The starting design is a 113-residue nanobody modelled against the phosphocarrier protein HPr from Lentilactobacillus kefiri. Binding effects here come from model predictions, as do the structures, so experiments might show something different.

Target sequence: MEINRFKVLAETGIMSRPATRLVIAAQNYVSNVRLTYNGKTVNLKSIMGVMSLGIPQGSYIQISTSGDDEQEAMAGIVEYLQDGHVVEQVELDAS

Starting design: DVQLVESGGGLVQPGGSLRLSCAASESIFNIYNMAWYRQGPGEQRELVAVIFRSGKIAYADSVKGRFTISRDNAKNMVYLLMSNLRPEDTAVYYCNRGPLGPWGQGTQVTVSS

Co-folded model of the target and the binder:
């Protein structure tokens, strides 16, 4: 299982085009991909699930991938999110 | 524009095998990941196998151990060898470069006694 946390930078949050594009990116992989915001977790491959979260700018989110291509899925999703300036990855302050 | 044409489907008994083929109109496999999707009656299309351009292969849990994806870059072909077929594998099978269209006609696989 791969897990990463992000701060949302996109002015719209994760709605409309950012949400649609994120869902499409996740649909390239066989792994289970989950998006968590405010204690609620949805299937990141479901546009309805993602839109239901109503994620605004400045929020913190978690994405997890689990399955045969979990590393590729996380890498591809992170690349999409950073290239589009949708999020910044949250640094770990202490190890 | 790259065209993808699926073939090799048919009617098979449970436990049987089929090999699906996907012909690409030009050389694309060093640029794109290639994948097999299926859509059963009344169901959403689902990804079942992917071969990344790196050569890494991954399967959905529902088909792992029974299906084998492969490619032949020289022939612009992607294959799906399906073994130990079950009635729940009944679907139209599509190959594509990702989750977006355009989709070809697909090839029907029916597993029934």
């Amino acid at each position: 299982m791969e897990i990463n946390r992000f701060k949302v930078l996109a002015e719209t949050g994760i709605m409309s085009r950012p949400a649609t594009r994120l869902v499409i990116a996740a649909q390239n992989y066989v792994s289970n991909v989950r998006l968590t915001y405010n204690g609620k977790t949805v299937n990141l491959k479901s546009i309805m699930g993602v839109m239901s979260l109503g994620i605004p700018q400045g929020s913190y989110i978690q994405i997890s991938t689990s399955g045969d291509d979990e590393q590729e899925a996380m890498a591809g999703i992170v690349e999409y999110l950073q290239d589009g300036h949708v999020v910044e990855q949250v640094e770990l302050d202490a190890s | 524009d790259v065209q993808l044409v699926e073939s090799g489907g048919g009617l098979v008994q449970p436990g049987g095998s089929l090999r699906l083929s996907c012909a690409a109109s030009e050389s694309i496999f060093n640029i794109y990941n290639m994948a097999w999707y299926r859509q059963g009656p009344g169901e959403q299309r689902e990804l079942v196998a992917v071969i990344f351009r790196s050569g890494k292969i991954a399967y959905a849990d529902s088909v792992k151990g029974r299906f084998t994806i492969s490619r032949d870059n020289a022939k612009n072909m992607v294959y799906l060898l399906m073994s130990n077929l079950r009635p729940e594998d009944t679907a139209v099978y599509y190959c594509n470069r990702g989750p977006l269209g355009p989709w070809g006609q697909g090839t029907q696989v029916t597993v029934s006694s």

Residues are numbered sequentially along each chain, not by an antibody scheme. The binder's CDR2 faces an acidic patch: Phe52 rests on target Tyr29, Asp69 and Glu72, Lys56 forms a salt bridge with Glu72, Ala58 lies against Asp68 and Asp69, and Tyr59 hydrogen-bonds to Asp68 through the backbone. In the framework, Lys64 pairs with target Asp68, and Leu47 covers Tyr29 and Val30. In CDR3, Pro99 meets target Gln27 and Asn28, while Leu100 meets Ile24.

## Positions 59 and 98

What do Y59W and G98A do to the interaction? They are predicted to loosen it greatly. In the parent sequence, Tyr59 bonds to target Asp68 and Gly98 grazes Asn28. Both replacements add bulk, but the variant has no reliable pose to show whether either is to blame.

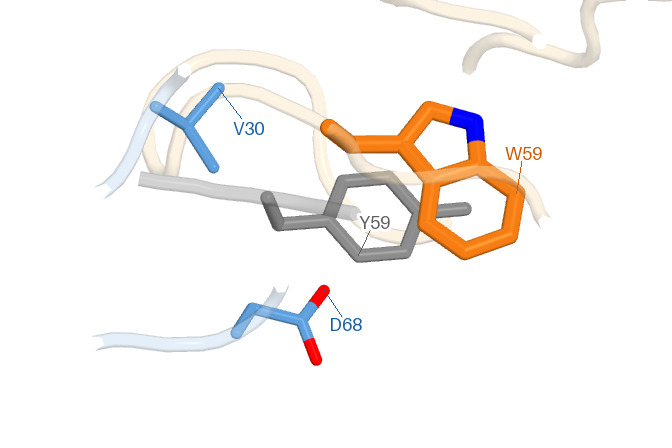
Y59W near target Val30 and Asp68, with the old side chain gray, the new one orange and target residues blue. In every panel, a dashed line is a polar contact in that particular model; the discussion ignores those that don't recur across predictions.

## Positions 58, 98 and 100

Would A58V, G98R and L100F hurt the binder's grip? Yes, predicted binding weakens sharply, and no convincing complex forms. Binder Ala58 already lies against target Asp68 and Asp69, so a branched valine may not fit, though the other two enlargements could matter as much.

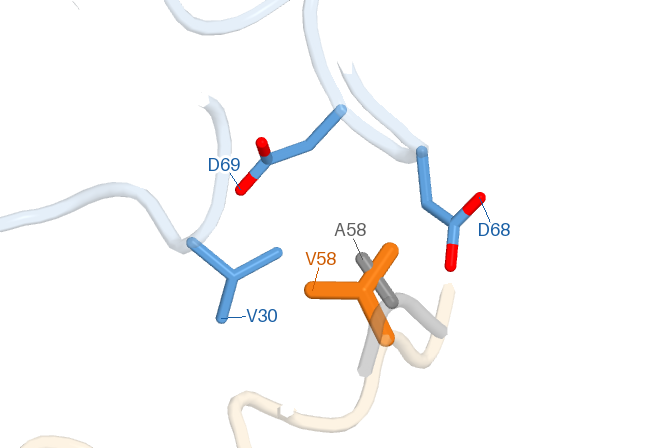
A58V beside target Val30, Asp68 and Asp69.

## CDR2 and CDR3 together

Which way does affinity move with F52T, Y59F, P99L and L100D? Steeply downward in the model, with no dependable placement. Threonine removes the ring that covered target Tyr29, and aspartate puts a charge where leucine met target Ile24. Either could plausibly be costly.

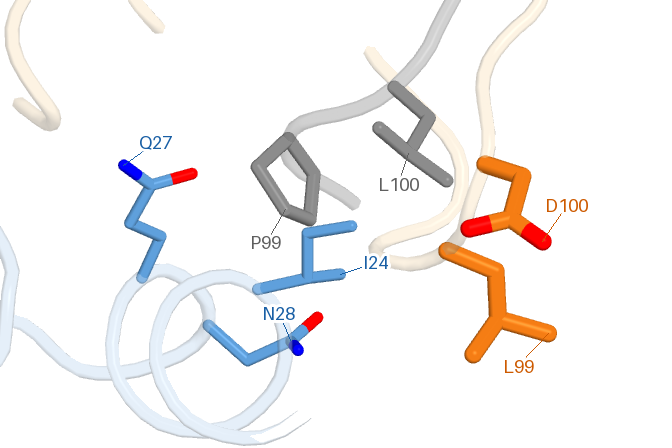
P99L and L100D, laid onto the parent's pose, near target Ile24, Gln27 and Asn28.

## Neighbors in CDR2

Say we engineer in A58I and Y59K: gain, loss or no real change? A large predicted loss, leaving the pose uncertain. Lysine might seem suited to target Asp68, but Tyr59 made that contact through the backbone. Isoleucine, meanwhile, may crowd the space that binder Ala58 occupied.

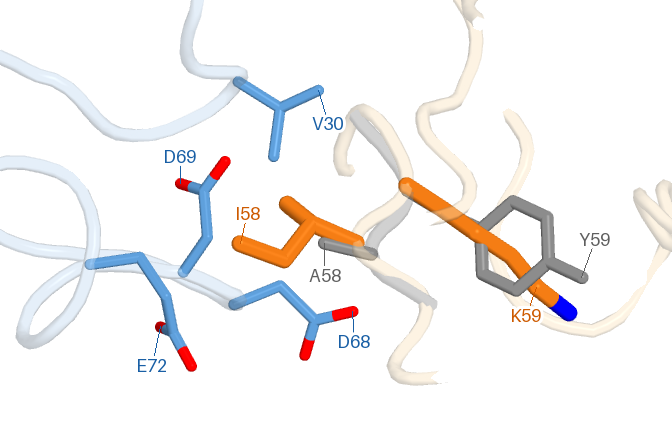
A58I and Y59K, overlaid on the parent's pose, with target Val30, Asp68, Asp69 and Glu72.

## Positions 56, 59, 99 and 100

Should you prioritize K56R, Y59W, P99L and L100I? No, expected binding falls a long way. Arginine keeps the charge that paired with target Glu72, and isoleucine keeps the hydrocarbon that met Ile24. The bulkier Trp59 and Leu99 are perhaps likelier culprits, but the model cannot place this variant reliably.

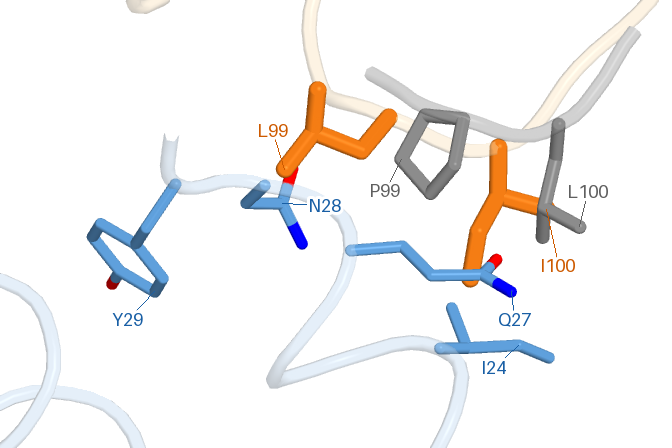
P99L and L100I, set on the parent's pose, near target Ile24, Gln27, Asn28 and Tyr29.

## Positions 33 and 99

How do N33L and P99G affect the interaction? They loosen it greatly in the prediction, and no trustworthy pose remains. Binder Asn33 had no stable contact to lose. Glycine, however, removes the proline ring that rested on target Gln27 and Asn28, and may leave CDR3 too flexible.

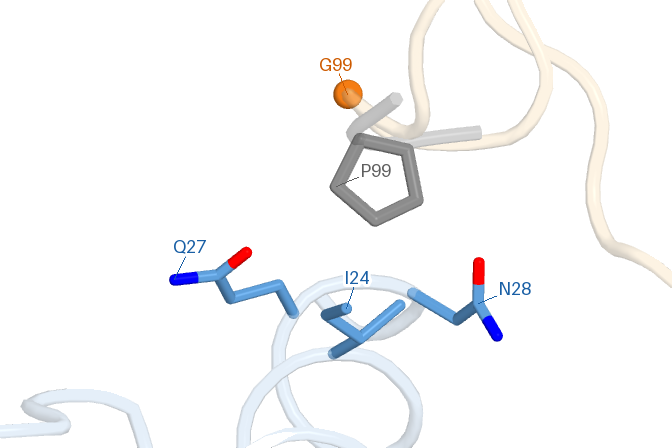
P99G beside target Ile24, Gln27 and Asn28.

## Positions 52, 98 and 99

Would F52L, G98Q and P99V hurt the grip? Yes, modelled binding is much weaker, with no settled arrangement. Leucine lacks the flat face that Phe52 offered target Tyr29, while glutamine and valine reshape the loop beside target Asn28. Their effects cannot be separated.

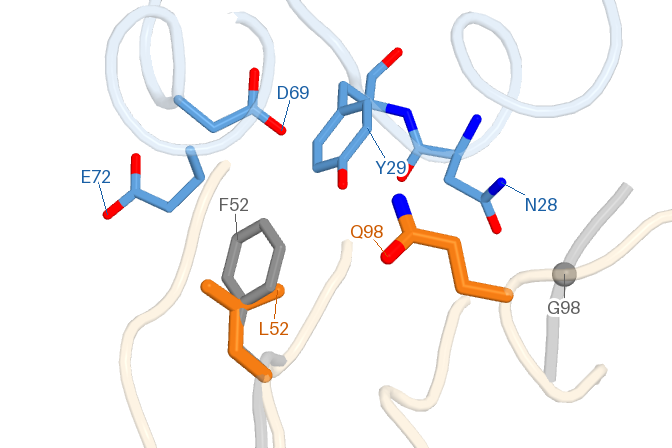
G98Q and F52L, placed on the parent's pose, with target Asn28, Tyr29, Asp69 and Glu72.

## Positions 56 and 59

Where does affinity go with K56V and Y59H? It is predicted to stay about level, and the parent sequence is retained. Val56 still leans on target Glu72 but cannot form the salt bridge. His59 loses the bond to target Asp68 and only brushes Val30, while binder Lys64 stops packing against Asp68. These contacts therefore appear dispensable.

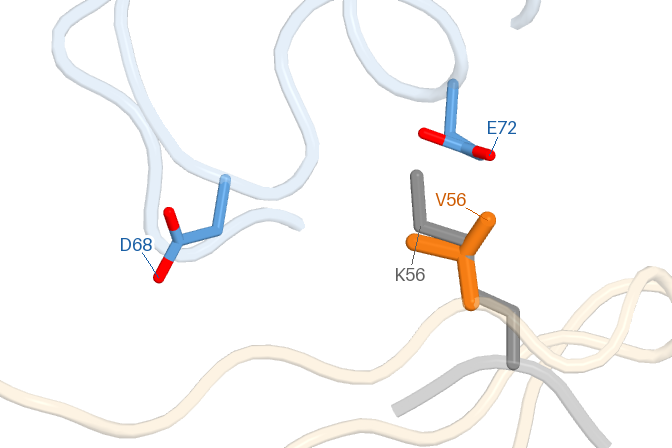
K56V near target Asp68 and Glu72.

## All three CDRs

Suppose we introduce Y32K, N33L, Y59L and P99A: gain, loss or no real change? A predicted gain, and this variant becomes the parent sequence. Two CDR1 positions join the interface, with Lys32 forming a salt bridge to target Glu79 and Leu33 packing against Tyr29. Ala99 trades proline's packing for a backbone hydrogen bond to target Asn28; unlike proline, alanine has a backbone NH to offer.

Leu59 gives up the bond to target Asp68 and merely skims Val30. Binder Lys56 now bonds to Asp68's backbone, Ala58 shifts its packing from Asp68 to Val30, and Lys64 no longer packs on Asp68. No replacement earns sole credit, and N33L also appeared in a much poorer variant alongside P99G.

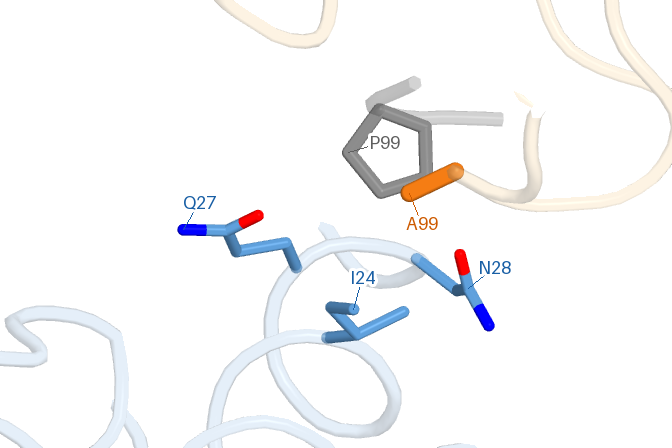
P99A beside target Ile24, Gln27 and Asn28.

## Positions 32 and 58

Is a variant with K32H and A58W worth prioritizing? No, computed binding drops heavily and the pose becomes unreliable. Mostly neutral histidine is a poor substitute in the salt bridge to target Glu79. Tryptophan probably also overfills the space alanine had against target Val30 and Asp69.

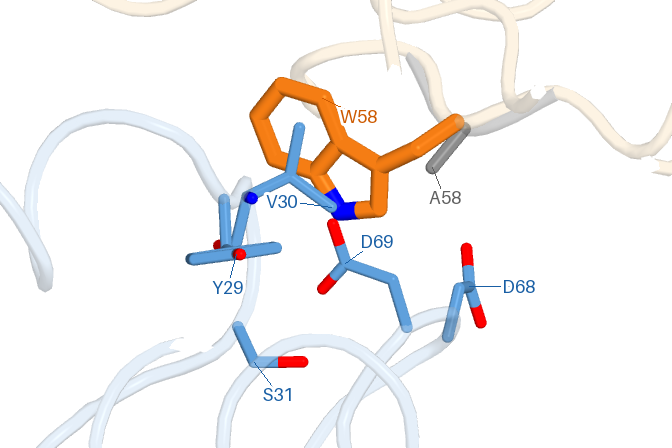
A58W, laid onto the parent's pose, among target Tyr29, Val30, Ser31, Asp68 and Asp69.

## Positions 50 and 99

What becomes of the interaction with V50K and A99T? It is expected to loosen greatly, with no credible pose. Binder Val50 lightly touches target Asn28, Val30 and Asp69, where a long, charged lysine may be hard to bury. Threonine's branch could also disturb the backbone bond to target Asn28.

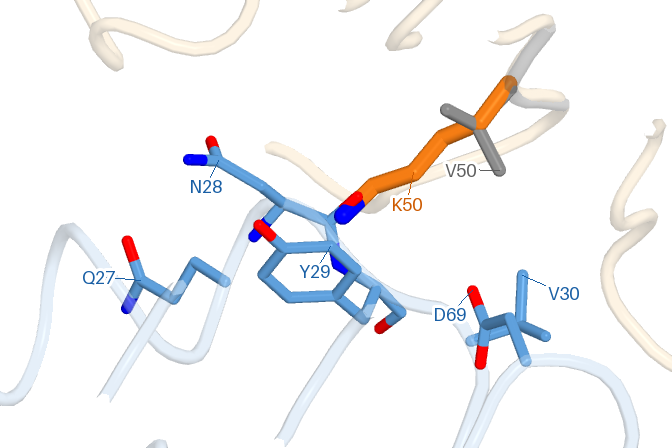
V50K, overlaid on the parent's pose, with target Gln27, Asn28, Tyr29, Val30 and Asp69.

## Positions 33, 52 and 59

Would L33F, F52R and L59F weaken the grip? Yes, severely in the model, which finds no firm placement. Arginine might seem a match for target Asp69 and Glu72, but binder Phe52 and Leu33 both rest on target Tyr29. Changing both may spoil that shared fit.

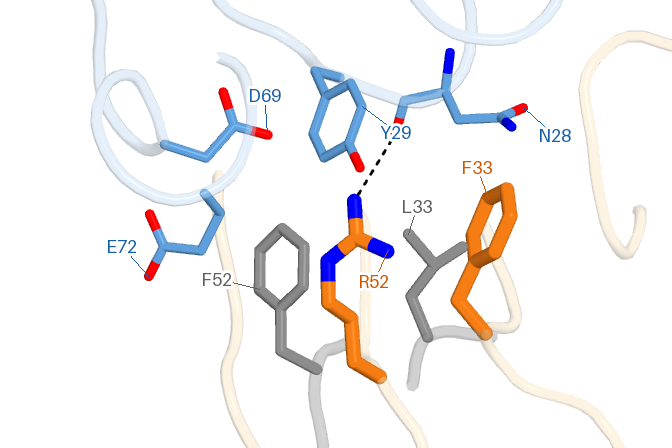
F52R and L33F near target Asn28, Tyr29, Asp69 and Glu72.

## Positions 52, 58, 59 and 100

Which direction does affinity take with F52Y, A58G, L59F and L100F? Far downward by prediction, although the variant still docks. Tyr52 gains a hydrogen bond to target Asp69 but leaves Tyr29. Gly58 and Phe59 only graze target Val30 and Asp68, and binder Lys56 loses its bond to Asp68's backbone.

Phe100 spreads over target Arg21, Ile24 and Ala25, and binder Val50 settles against Val30. These additions apparently cannot offset the packing lost at positions 52 and 58.

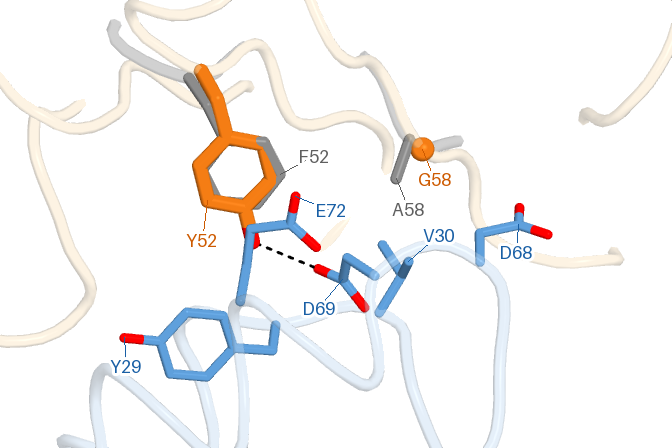
F52Y and A58G with target Tyr29, Val30, Asp68, Asp69 and Glu72.

## Positions 29 and 98

Say we make F29V and G98S: does binding gain, lose or hold? It gains in the prediction, and both replacements enter the parent sequence. Binder position 29 has no lasting target contact before or after, and Ser98 brushes target Asn28 much as glycine did. The contacts do not explain this improvement.

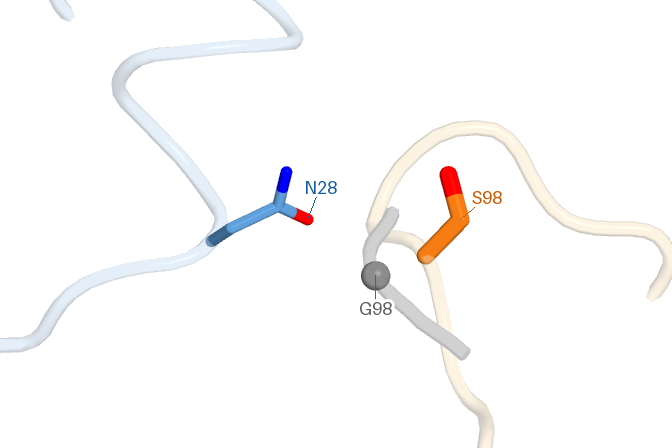
G98S beside target Asn28.

## Positions 52 and 99

Should F52I and A99R be a priority? No, predicted binding falls sharply, without a dependable pose. Isoleucine removes the aromatic face against target Tyr29. Arginine may be too large where Ala99 packs on target Gln27 and bonds to Asn28.

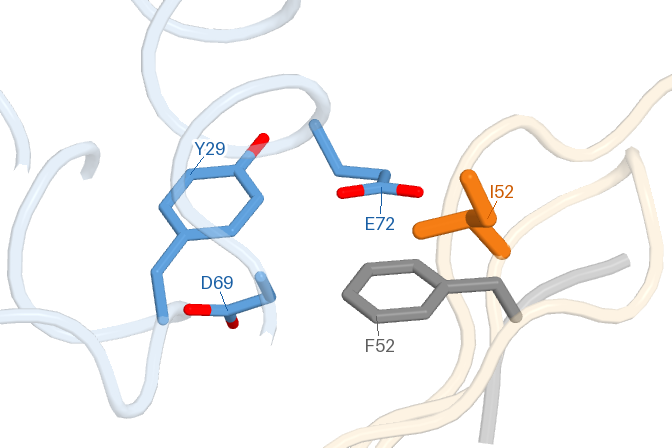
F52I near target Tyr29, Asp69 and Glu72.

## Positions 32, 98 and 101

What do K32Y, S98N and G101D do to the interaction? They are predicted to tighten it, and all three are kept. Tyr32 gives up the salt bridge to target Glu79, instead packing on Glu72 and hydrogen-bonding to its backbone. The same tyrosine had no stable contact in the starting design, so its role seems to depend on its surroundings.

Asn98 turns a glancing contact into a hydrogen bond with target Asn28, which also gains a bond from binder Tyr37 and packing from Leu33. Binder Leu100 reaches target Arg21, Ala99 lets go of Gln27, and Asp101 makes no steady contact. The credit belongs to the set.

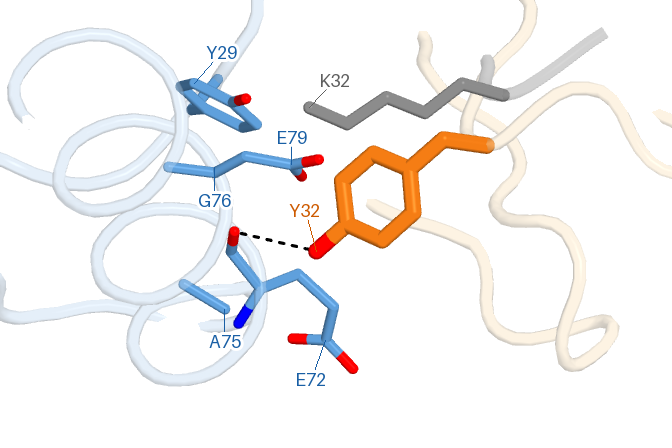
K32Y with target Tyr29, Glu72, Ala75, Gly76 and Glu79.

## What this target wants

This last variant is the best overall, with a confidently modelled interface and far better predicted binding than the start. It carries F29V, N33L, Y59L, G98N, P99A and G101D, with position 32 back at tyrosine.

Final design: DVQLVESGGGLVQPGGSLRLSCAASESIVNIYLMAWYRQGPGEQRELVAVIFRSGKIALADSVKGRFTISRDNAKNMVYLLMSNLRPEDTAVYYCNRNALDPWGQGTQVTVSS

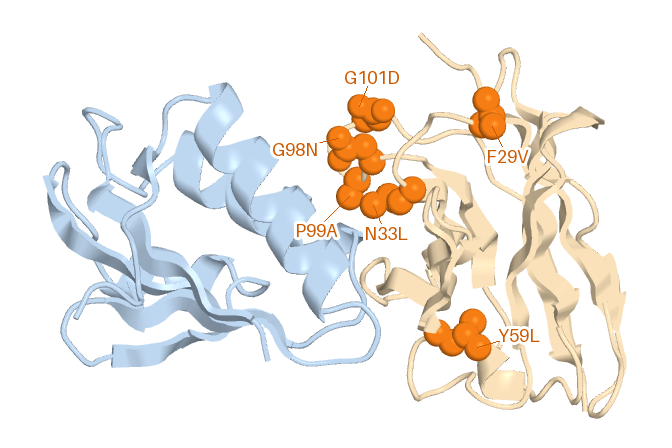
The final complex, with the target pale blue, the binder pale orange and side chains that differ from the start as orange spheres.

The predictions favor nonpolar cover for target Tyr29 and Val30, supplied by binder Leu33, Leu47, Phe52 and a small Ala58. They favor hydrogen-bonding partners around target Asn28, namely binder Tyr37, Asn98 and the backbone of a compact Ala99. Binder Leu100 suits the helical patch of target Arg21, Ile24, Ala25 and Tyr80. At the acidic patch, binder Tyr32 and Lys56 meet target Glu72 and Lys64 pairs with Asp68, though the Lys56 salt bridge appears expendable.

The predictions argue against replacing binder Phe52, Ala58 or Leu100, and against bulky or branched residues at position 99. Every variant that did so fared much worse, but each carried several replacements, so these are patterns rather than isolated effects.